# Designing a minibinder against RelE

The target is the addiction module toxin RelE from Rhodospirillales.

Target sequence: MRVISKKKLRQFWEMQGRENSKTELEVWYDVTNKAQWQHFDDVKQSFGSRVDLAYGKTVFDVRNNKYRLICSIDYQRHGVLVLWIGTHKEYDELNKNKGKKLKEL

Starting binder sequence: NHLTLDELARNLAEIAADIIRDPGGDYEDLNRALDLFHDLVAEKVGEKRADEIYDDAAKAIMRFMQDPGATRQDLIDALIRIVNQ

Every structure and binding effect described here is a computed prediction, and none has been measured.

Step 1. D51E+M65E changes two residues on the binder's third helix. D51 hydrogen-bonds to target Q11, while M65 lies against target R2, R77 and G79. The complex is predicted to be much looser than with the starting design, which stays as the current lead. The mutant cannot be placed reliably on the target, so there are no new contacts to read and neither mutation can be singled out.

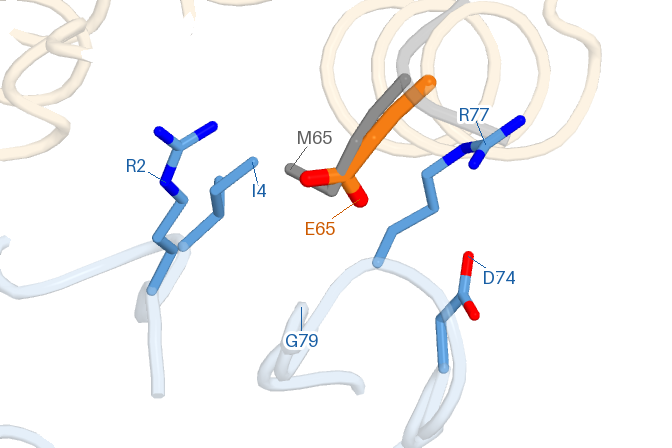
M65E beside target R2, R77 and G79, with the old side chain in gray, the new one in orange and target residues in blue. These views use one predicted model apiece and draw its polar contacts as dashes; the text follows the consensus of the predictions, so the two can differ.

Step 2. K59L replaces a lysine on the same helix that only grazes target L81, L83, E104 and L105. The mutation is predicted to reduce affinity and is dropped. The leucine just brushes L81, so the extra hydrophobicity seems to buy no real packing.

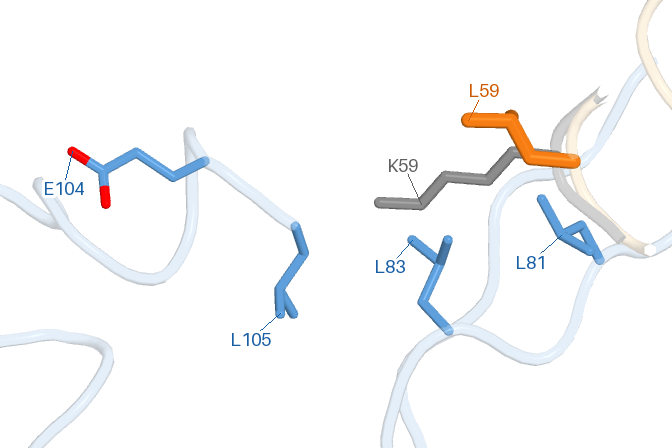
K59L with target L81, L83, E104 and L105.

Step 3. M65F puts an aromatic ring where methionine meets target R2, R77 and G79. With it in place, the binder is expected to bind much better, and this design becomes the current lead. The phenylalanine keeps the same partners, so the gain probably comes from a better fit. A flat, rigid ring can lie along arginine side chains and approach the backbone closely at a glycine.

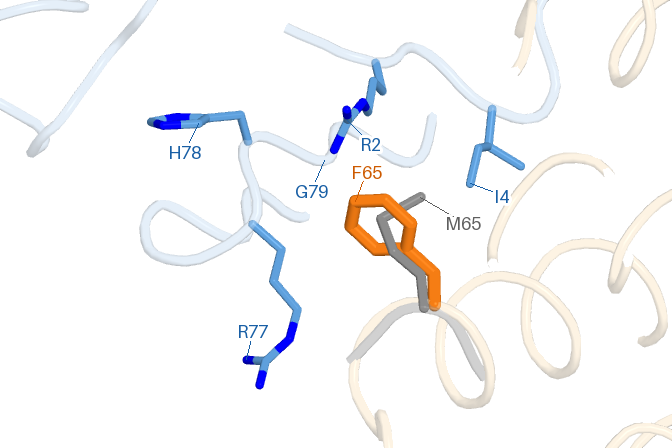
M65F among target R2, I4, R77, H78 and G79.

Step 4. L30Q makes a polar residue of a leucine on the binder's second helix that rests against target I4. The complex is likely much looser than with the current lead, so L30 stays. The glutamine hydrogen-bonds to target R2 but gives up I4. Nearby, binder E28 loses a salt bridge to target K6, and binder N31 loses hydrogen bonds to the backbone of target S5 and K6. New polar contacts apparently cannot make up for the hydrophobic one and the arrangement it supports.

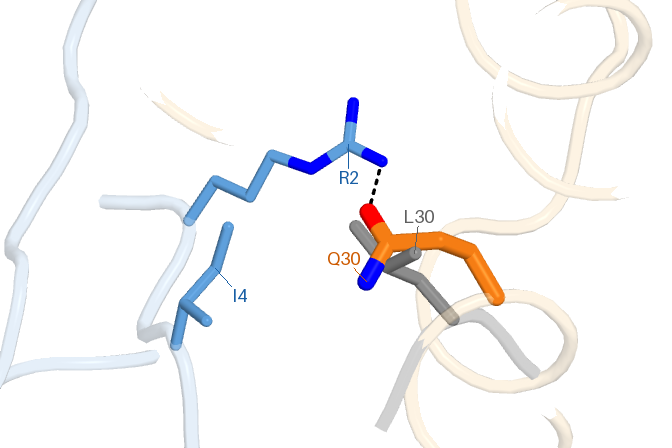
L30Q next to target R2 and I4.

Step 5. E28R+N31Q alters both of those neighbors. Binder E28 pairs with target K6 and hydrogen-bonds to target Y29, while binder N31 bonds to the backbone of target V3, S5 and K6. The predicted effect is a large loss of affinity, and the pair is discarded. No dependable bound structure emerges. Arginine could repel K6, and glutamine may be too long for the backbone bonds, but this step cannot separate the two.

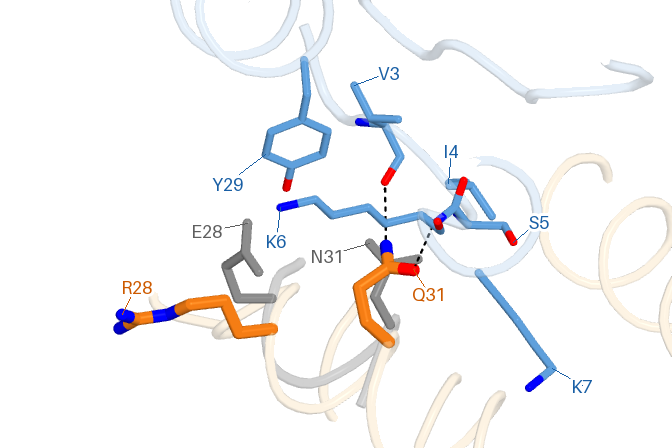
N31Q and E28R with target V3, I4, S5, K6, K7 and Y29.

Step 6. M62W+N84H combines a mutation on the third helix, where M62 touches target G79 and L81, with one on the fourth, where N84 has no lasting contact with the target. The binder is predicted to bind better, and both mutations join M65F in the current lead. Tryptophan spreads across target S72, I73, D74, G79, V80 and L81. Binder Y27 also gains contact with target I4, while binder P68 leaves target R77. H84 stays out of the interface, so the broad ring covering the target's strands is the likelier cause, though it is not tested alone.

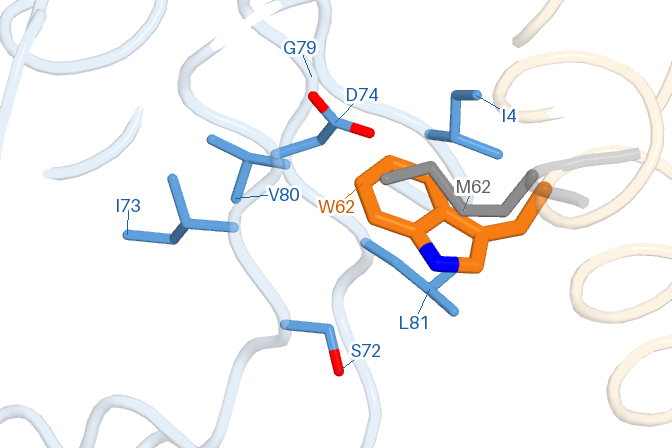
M62W against target S72, I73, D74, G79, V80 and L81.

Step 7. D55E+F65S lengthens the aspartate that pairs with target K8 and removes the ring lying on target R2, R77 and G79. The modelled complex is far looser, and the current lead stands. E55 keeps the salt bridge, whereas S65 makes only a backbone hydrogen bond with R77. Binder Q66 also loses its hydrogen bond to target D74. The missing ring is the natural suspect, although D55E may contribute.

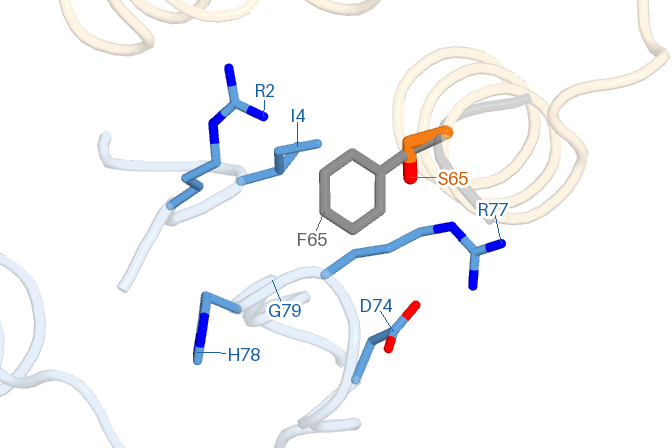
F65S with target R2, D74, R77 and G79.

Step 8. L34W+F65I enlarges a leucine that skims target I4 and S5, and swaps the ring beside target R2, R77 and G79 for a branched side chain. The pair is predicted to be strongly affinity-reducing and is not kept. W34 reaches S5, and I65 touches I4 and R77 but not R2 or G79. The second helix also rearranges, with binder L30 leaving I4 and binder E28 leaving target K6. Crowding at 34, poorer coverage at 65, or both could be responsible.

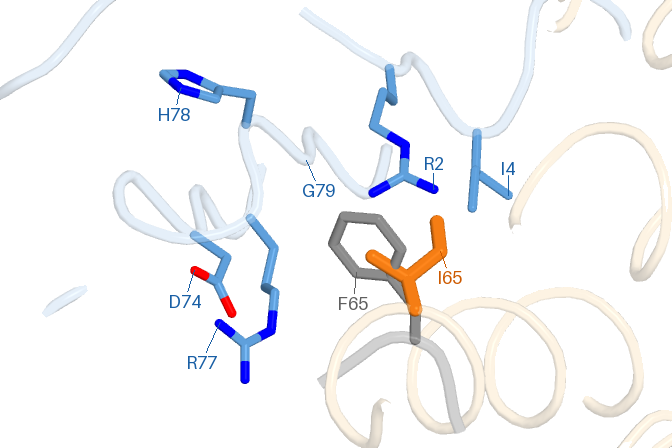
F65I with target R2, I4, R77 and G79.

Step 9. H38Y+K59P changes a histidine that leans on target K7 and the lysine at the fringe of target L81, L83, E104 and L105. The binder is expected to bind far worse, so both are dropped. Y38 still meets K7, P59 makes no consistent contact, and the second helix loses links to target I4, S5 and K6. Proline lacks the backbone NH that a helix needs and may distort the third helix, but the tyrosine cannot be cleared.

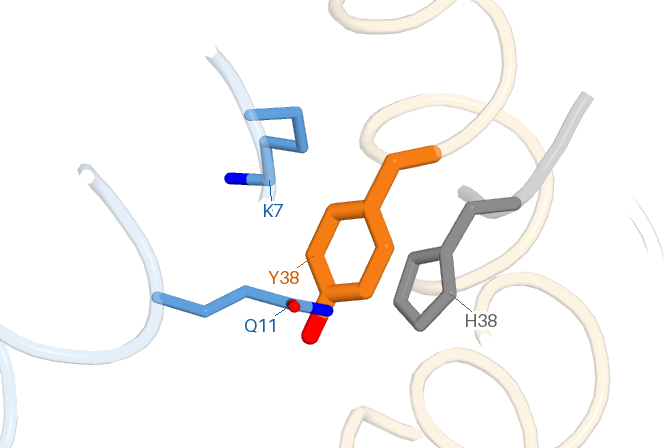
H38Y near target K7 and Q11.

Step 10. A58F adds bulk to a small residue on the third helix that lightly touches target I4, S5 and L81. The complex is likely much looser than with the current lead, and alanine stays. The phenylalanine does contact target S5, K8 and L81, but binder W62 loses target S72 and I73, and binder N31 loses its bond to the S5 backbone. The ring seems to act as a wedge, making its own contacts at its neighbors' expense.

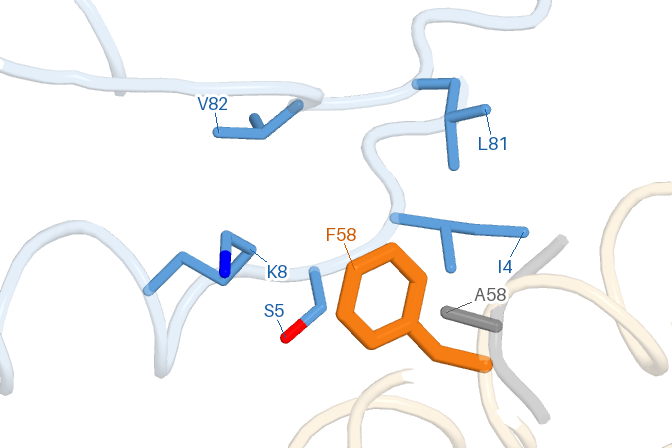
A58F with target I4, S5, K8, L81 and V82.

Step 11. Q66K puts a positive charge on a residue that hydrogen-bonds to target D74 and makes a backbone hydrogen bond with target R77. The prediction is affinity-neutral, and the current lead is unchanged. Lysine rests against D74 without the hydrogen bond and keeps the backbone link, while binder F65 picks up target I4. The trade appears to be about even.

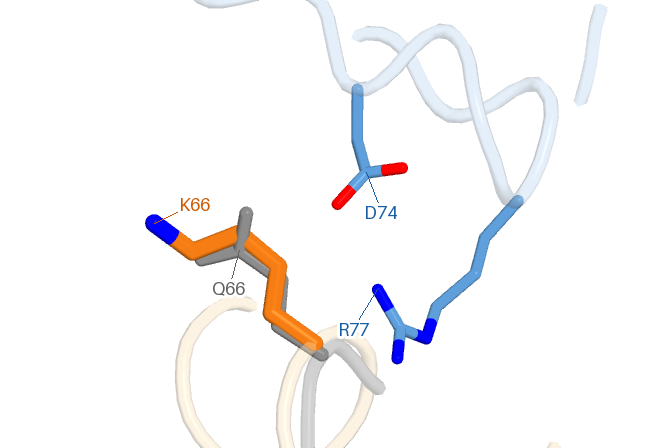
Q66K beside target D74 and R77.

Step 12. D39Q removes the charge from a second-helix aspartate that forms a salt bridge with target K7. The binder is expected to bind about as well as before, and the mutation is not adopted. The glutamine finds no regular partner, so the bridge seems to be worth little, perhaps because water competes for it and binder D35 and H38 still flank K7.

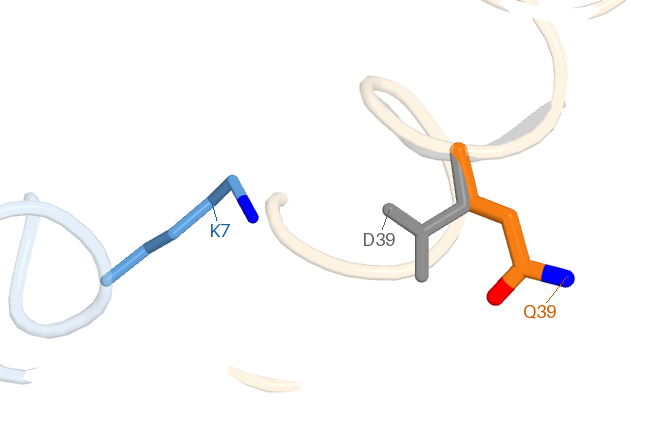
D39Q and target K7.

Step 13. D35W+W62L adds a tryptophan in one place and removes one in another. Binder D35 touches target K7 and pairs with target R10, while binder W62 covers target S72 to D74 and G79 to L81. The complex is predicted to be far looser, and the current lead holds. The binding geometry is too uncertain to interpret. Losing a charge pair and shrinking a broad ring could each hurt, and their shares are unknown.

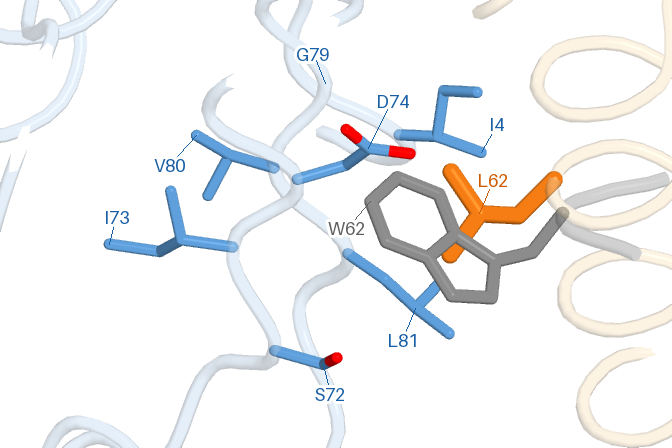
W62L with target S72, I73, D74, G79, V80 and L81.

Step 14. Y27L+A58L places leucine at two binder positions: Y27, which lies on target R2 and I4, and A58, which sits close to target I4, S5 and L81. Computed affinity falls sharply, and neither is carried forward. L27 touches R2 and V3 but not I4, and L58 presses on S5 and K8. Binder L30 loses I4 too, and binder N31 loses the V3 backbone. This echoes the apparent crowding from A58F, though the missing tyrosine may also matter.

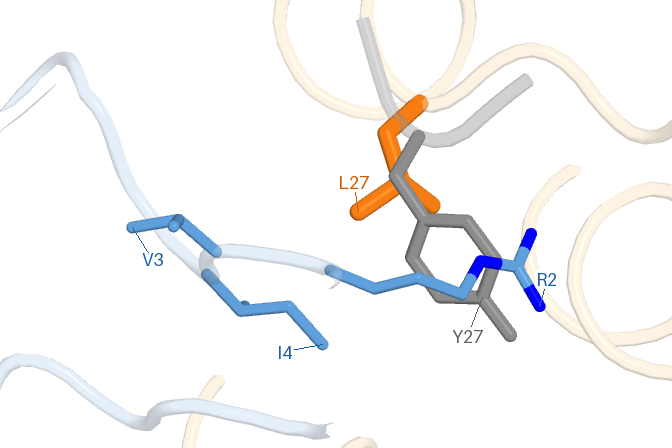
Y27L with target R2, V3 and I4.

Step 15. K59H returns to the lysine loosely bordering target L81, L83, E104 and L105. Predicted binding is essentially unchanged, so K59 remains. Histidine settles against L81 and L83, yet the closer contact brings no clear benefit. Together with K59L, this suggests an edge position with little to gain from packing, though the contacts do not fully explain why leucine fares worse.

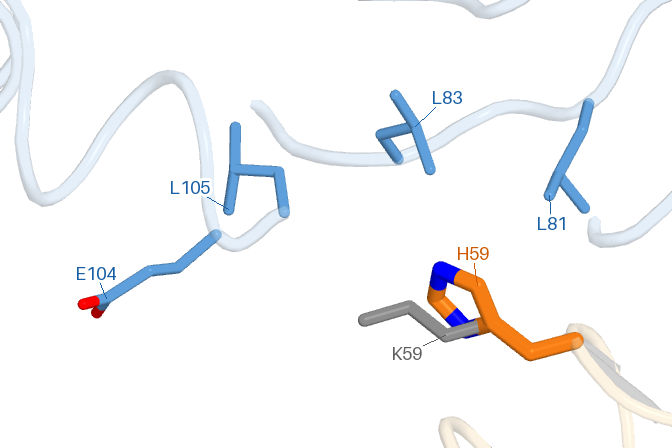
K59H with target L81, L83, E104 and L105.

Step 16. Y54W enlarges a third-helix tyrosine that hydrogen-bonds to target S5 and lies against S5 and K7. The complex is likely far looser than with the current lead, and tyrosine is retained. Tryptophan touches target S5, K7 and K8 but loses the hydrogen bond. Binder N31 shifts away from the S5 backbone, and binder E28 parts from target K6. The site seems to suit tyrosine's size as well as its hydroxyl.

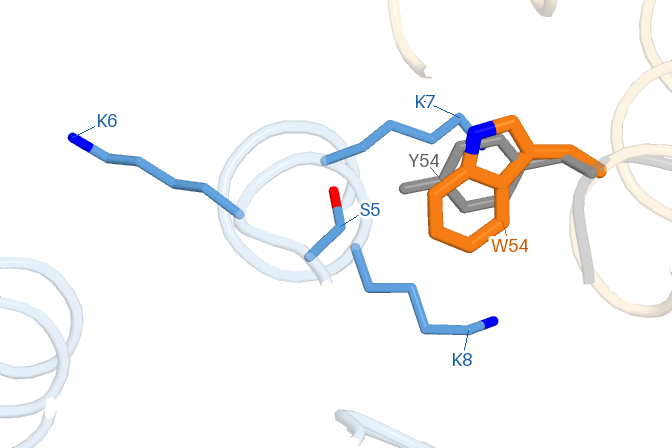
Y54W beside target S5, K6, K7 and K8.

Step 17. F65R exchanges the ring on target R2, R77 and G79 for a long, positive side chain. It is predicted to reduce affinity greatly and is dropped. The arginine forms a salt bridge with target D74, bonds to the backbone of R77 and still touches that residue, but it leaves R2 and G79. Farther away, binder N31 loses backbone bonds to target V3 and S5. With only one mutation here, this is good evidence that polar bonds do not replace the ring's fit.

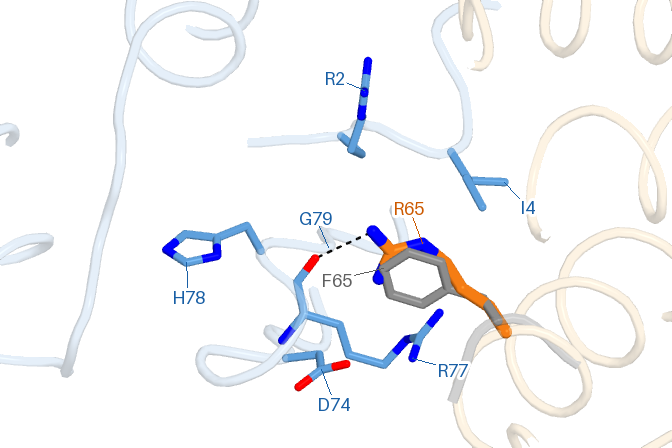
F65R with target R2, D74, R77 and G79.

Step 18. E28V+Y54E removes the glutamate that engages target K6 and Y29, and introduces one in place of the tyrosine on target S5 and K7. The binder is expected to bind much worse, leaving the current lead in place. V28 only skims target Y29 and N33. E54 still hydrogen-bonds to S5 and touches K7, but no longer nestles against S5, and binder W62 loses target S72. The lost K6 salt bridge and the lost ring are both plausible causes.

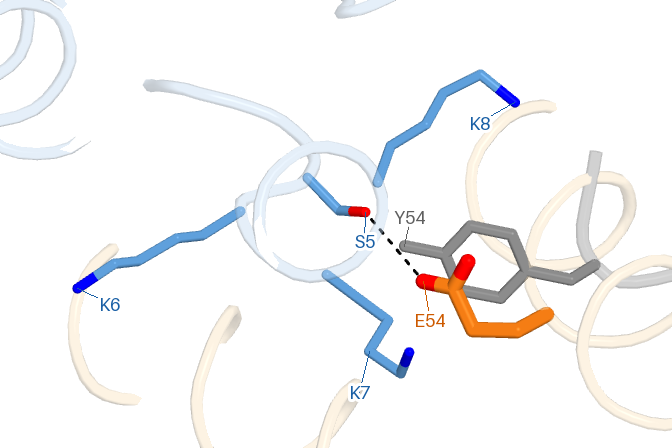
Y54E beside target S5, K6, K7 and K8.

Step 19. Q66R tries another positive residue at the glutamine bonded to target D74 and R77. The modelled complex is about as tight as with the current lead, which is kept. Arginine makes a salt bridge with D74 and preserves the backbone bond, but it also brings its charge close to R77. Attraction and repulsion may roughly cancel.

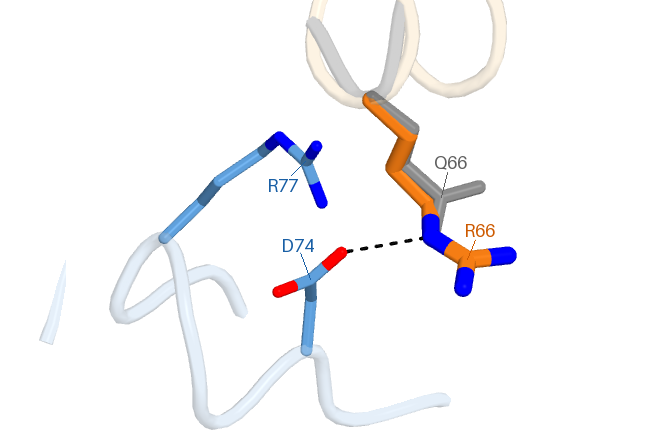
Q66R beside target D74 and R77.

The best design overall is the one from step 6, carrying M62W+M65F+N84H. It is predicted to bind far better than the starting design, and its interface is modelled with confidence.

Final binder sequence: NHLTLDELARNLAEIAADIIRDPGGDYEDLNRALDLFHDLVAEKVGEKRADEIYDDAAKAIWRFFQDPGATRQDLIDALIRIVHQ

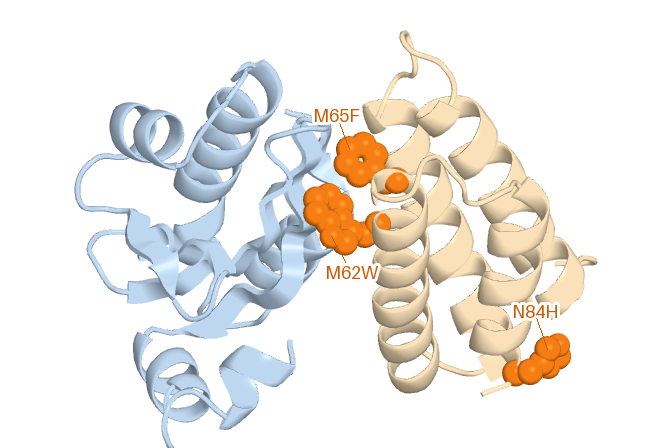
The final complex, with the target in pale blue, the binder in pale orange and the side chains that differ from the start as orange spheres.

So what does RelE want from a binder? The predictions favor aromatic rings on the third helix: phenylalanine at 65 against target R2, R77 and G79, and tryptophan at 62 across the strands bearing target S72 to D74 and G79 to L81. The evidence is cleanest at 65, since W62 arrives together with H84.

Around the target's N-terminal strand and the start of its first helix, the predictions favor keeping the existing fit. That means a hydrophobic L30 on target I4, tyrosine at 54 on target S5 and K7, and a small residue at 58. Paired mutations give weaker support for keeping binder Y27 on target R2 and I4, the short amide of N31 on the target backbone, and the acidic E28 and D35 opposite target K6 and R10.

The periphery is more forgiving. Binder position 39 accepts glutamine, 59 accepts histidine, and 66 accepts lysine or arginine, all without a predicted gain. The predictions argue against extra bulk at 54 or 58, leucine and probably proline at 59, and trading the packing at 30 or 65 for a hydrogen bond or salt bridge.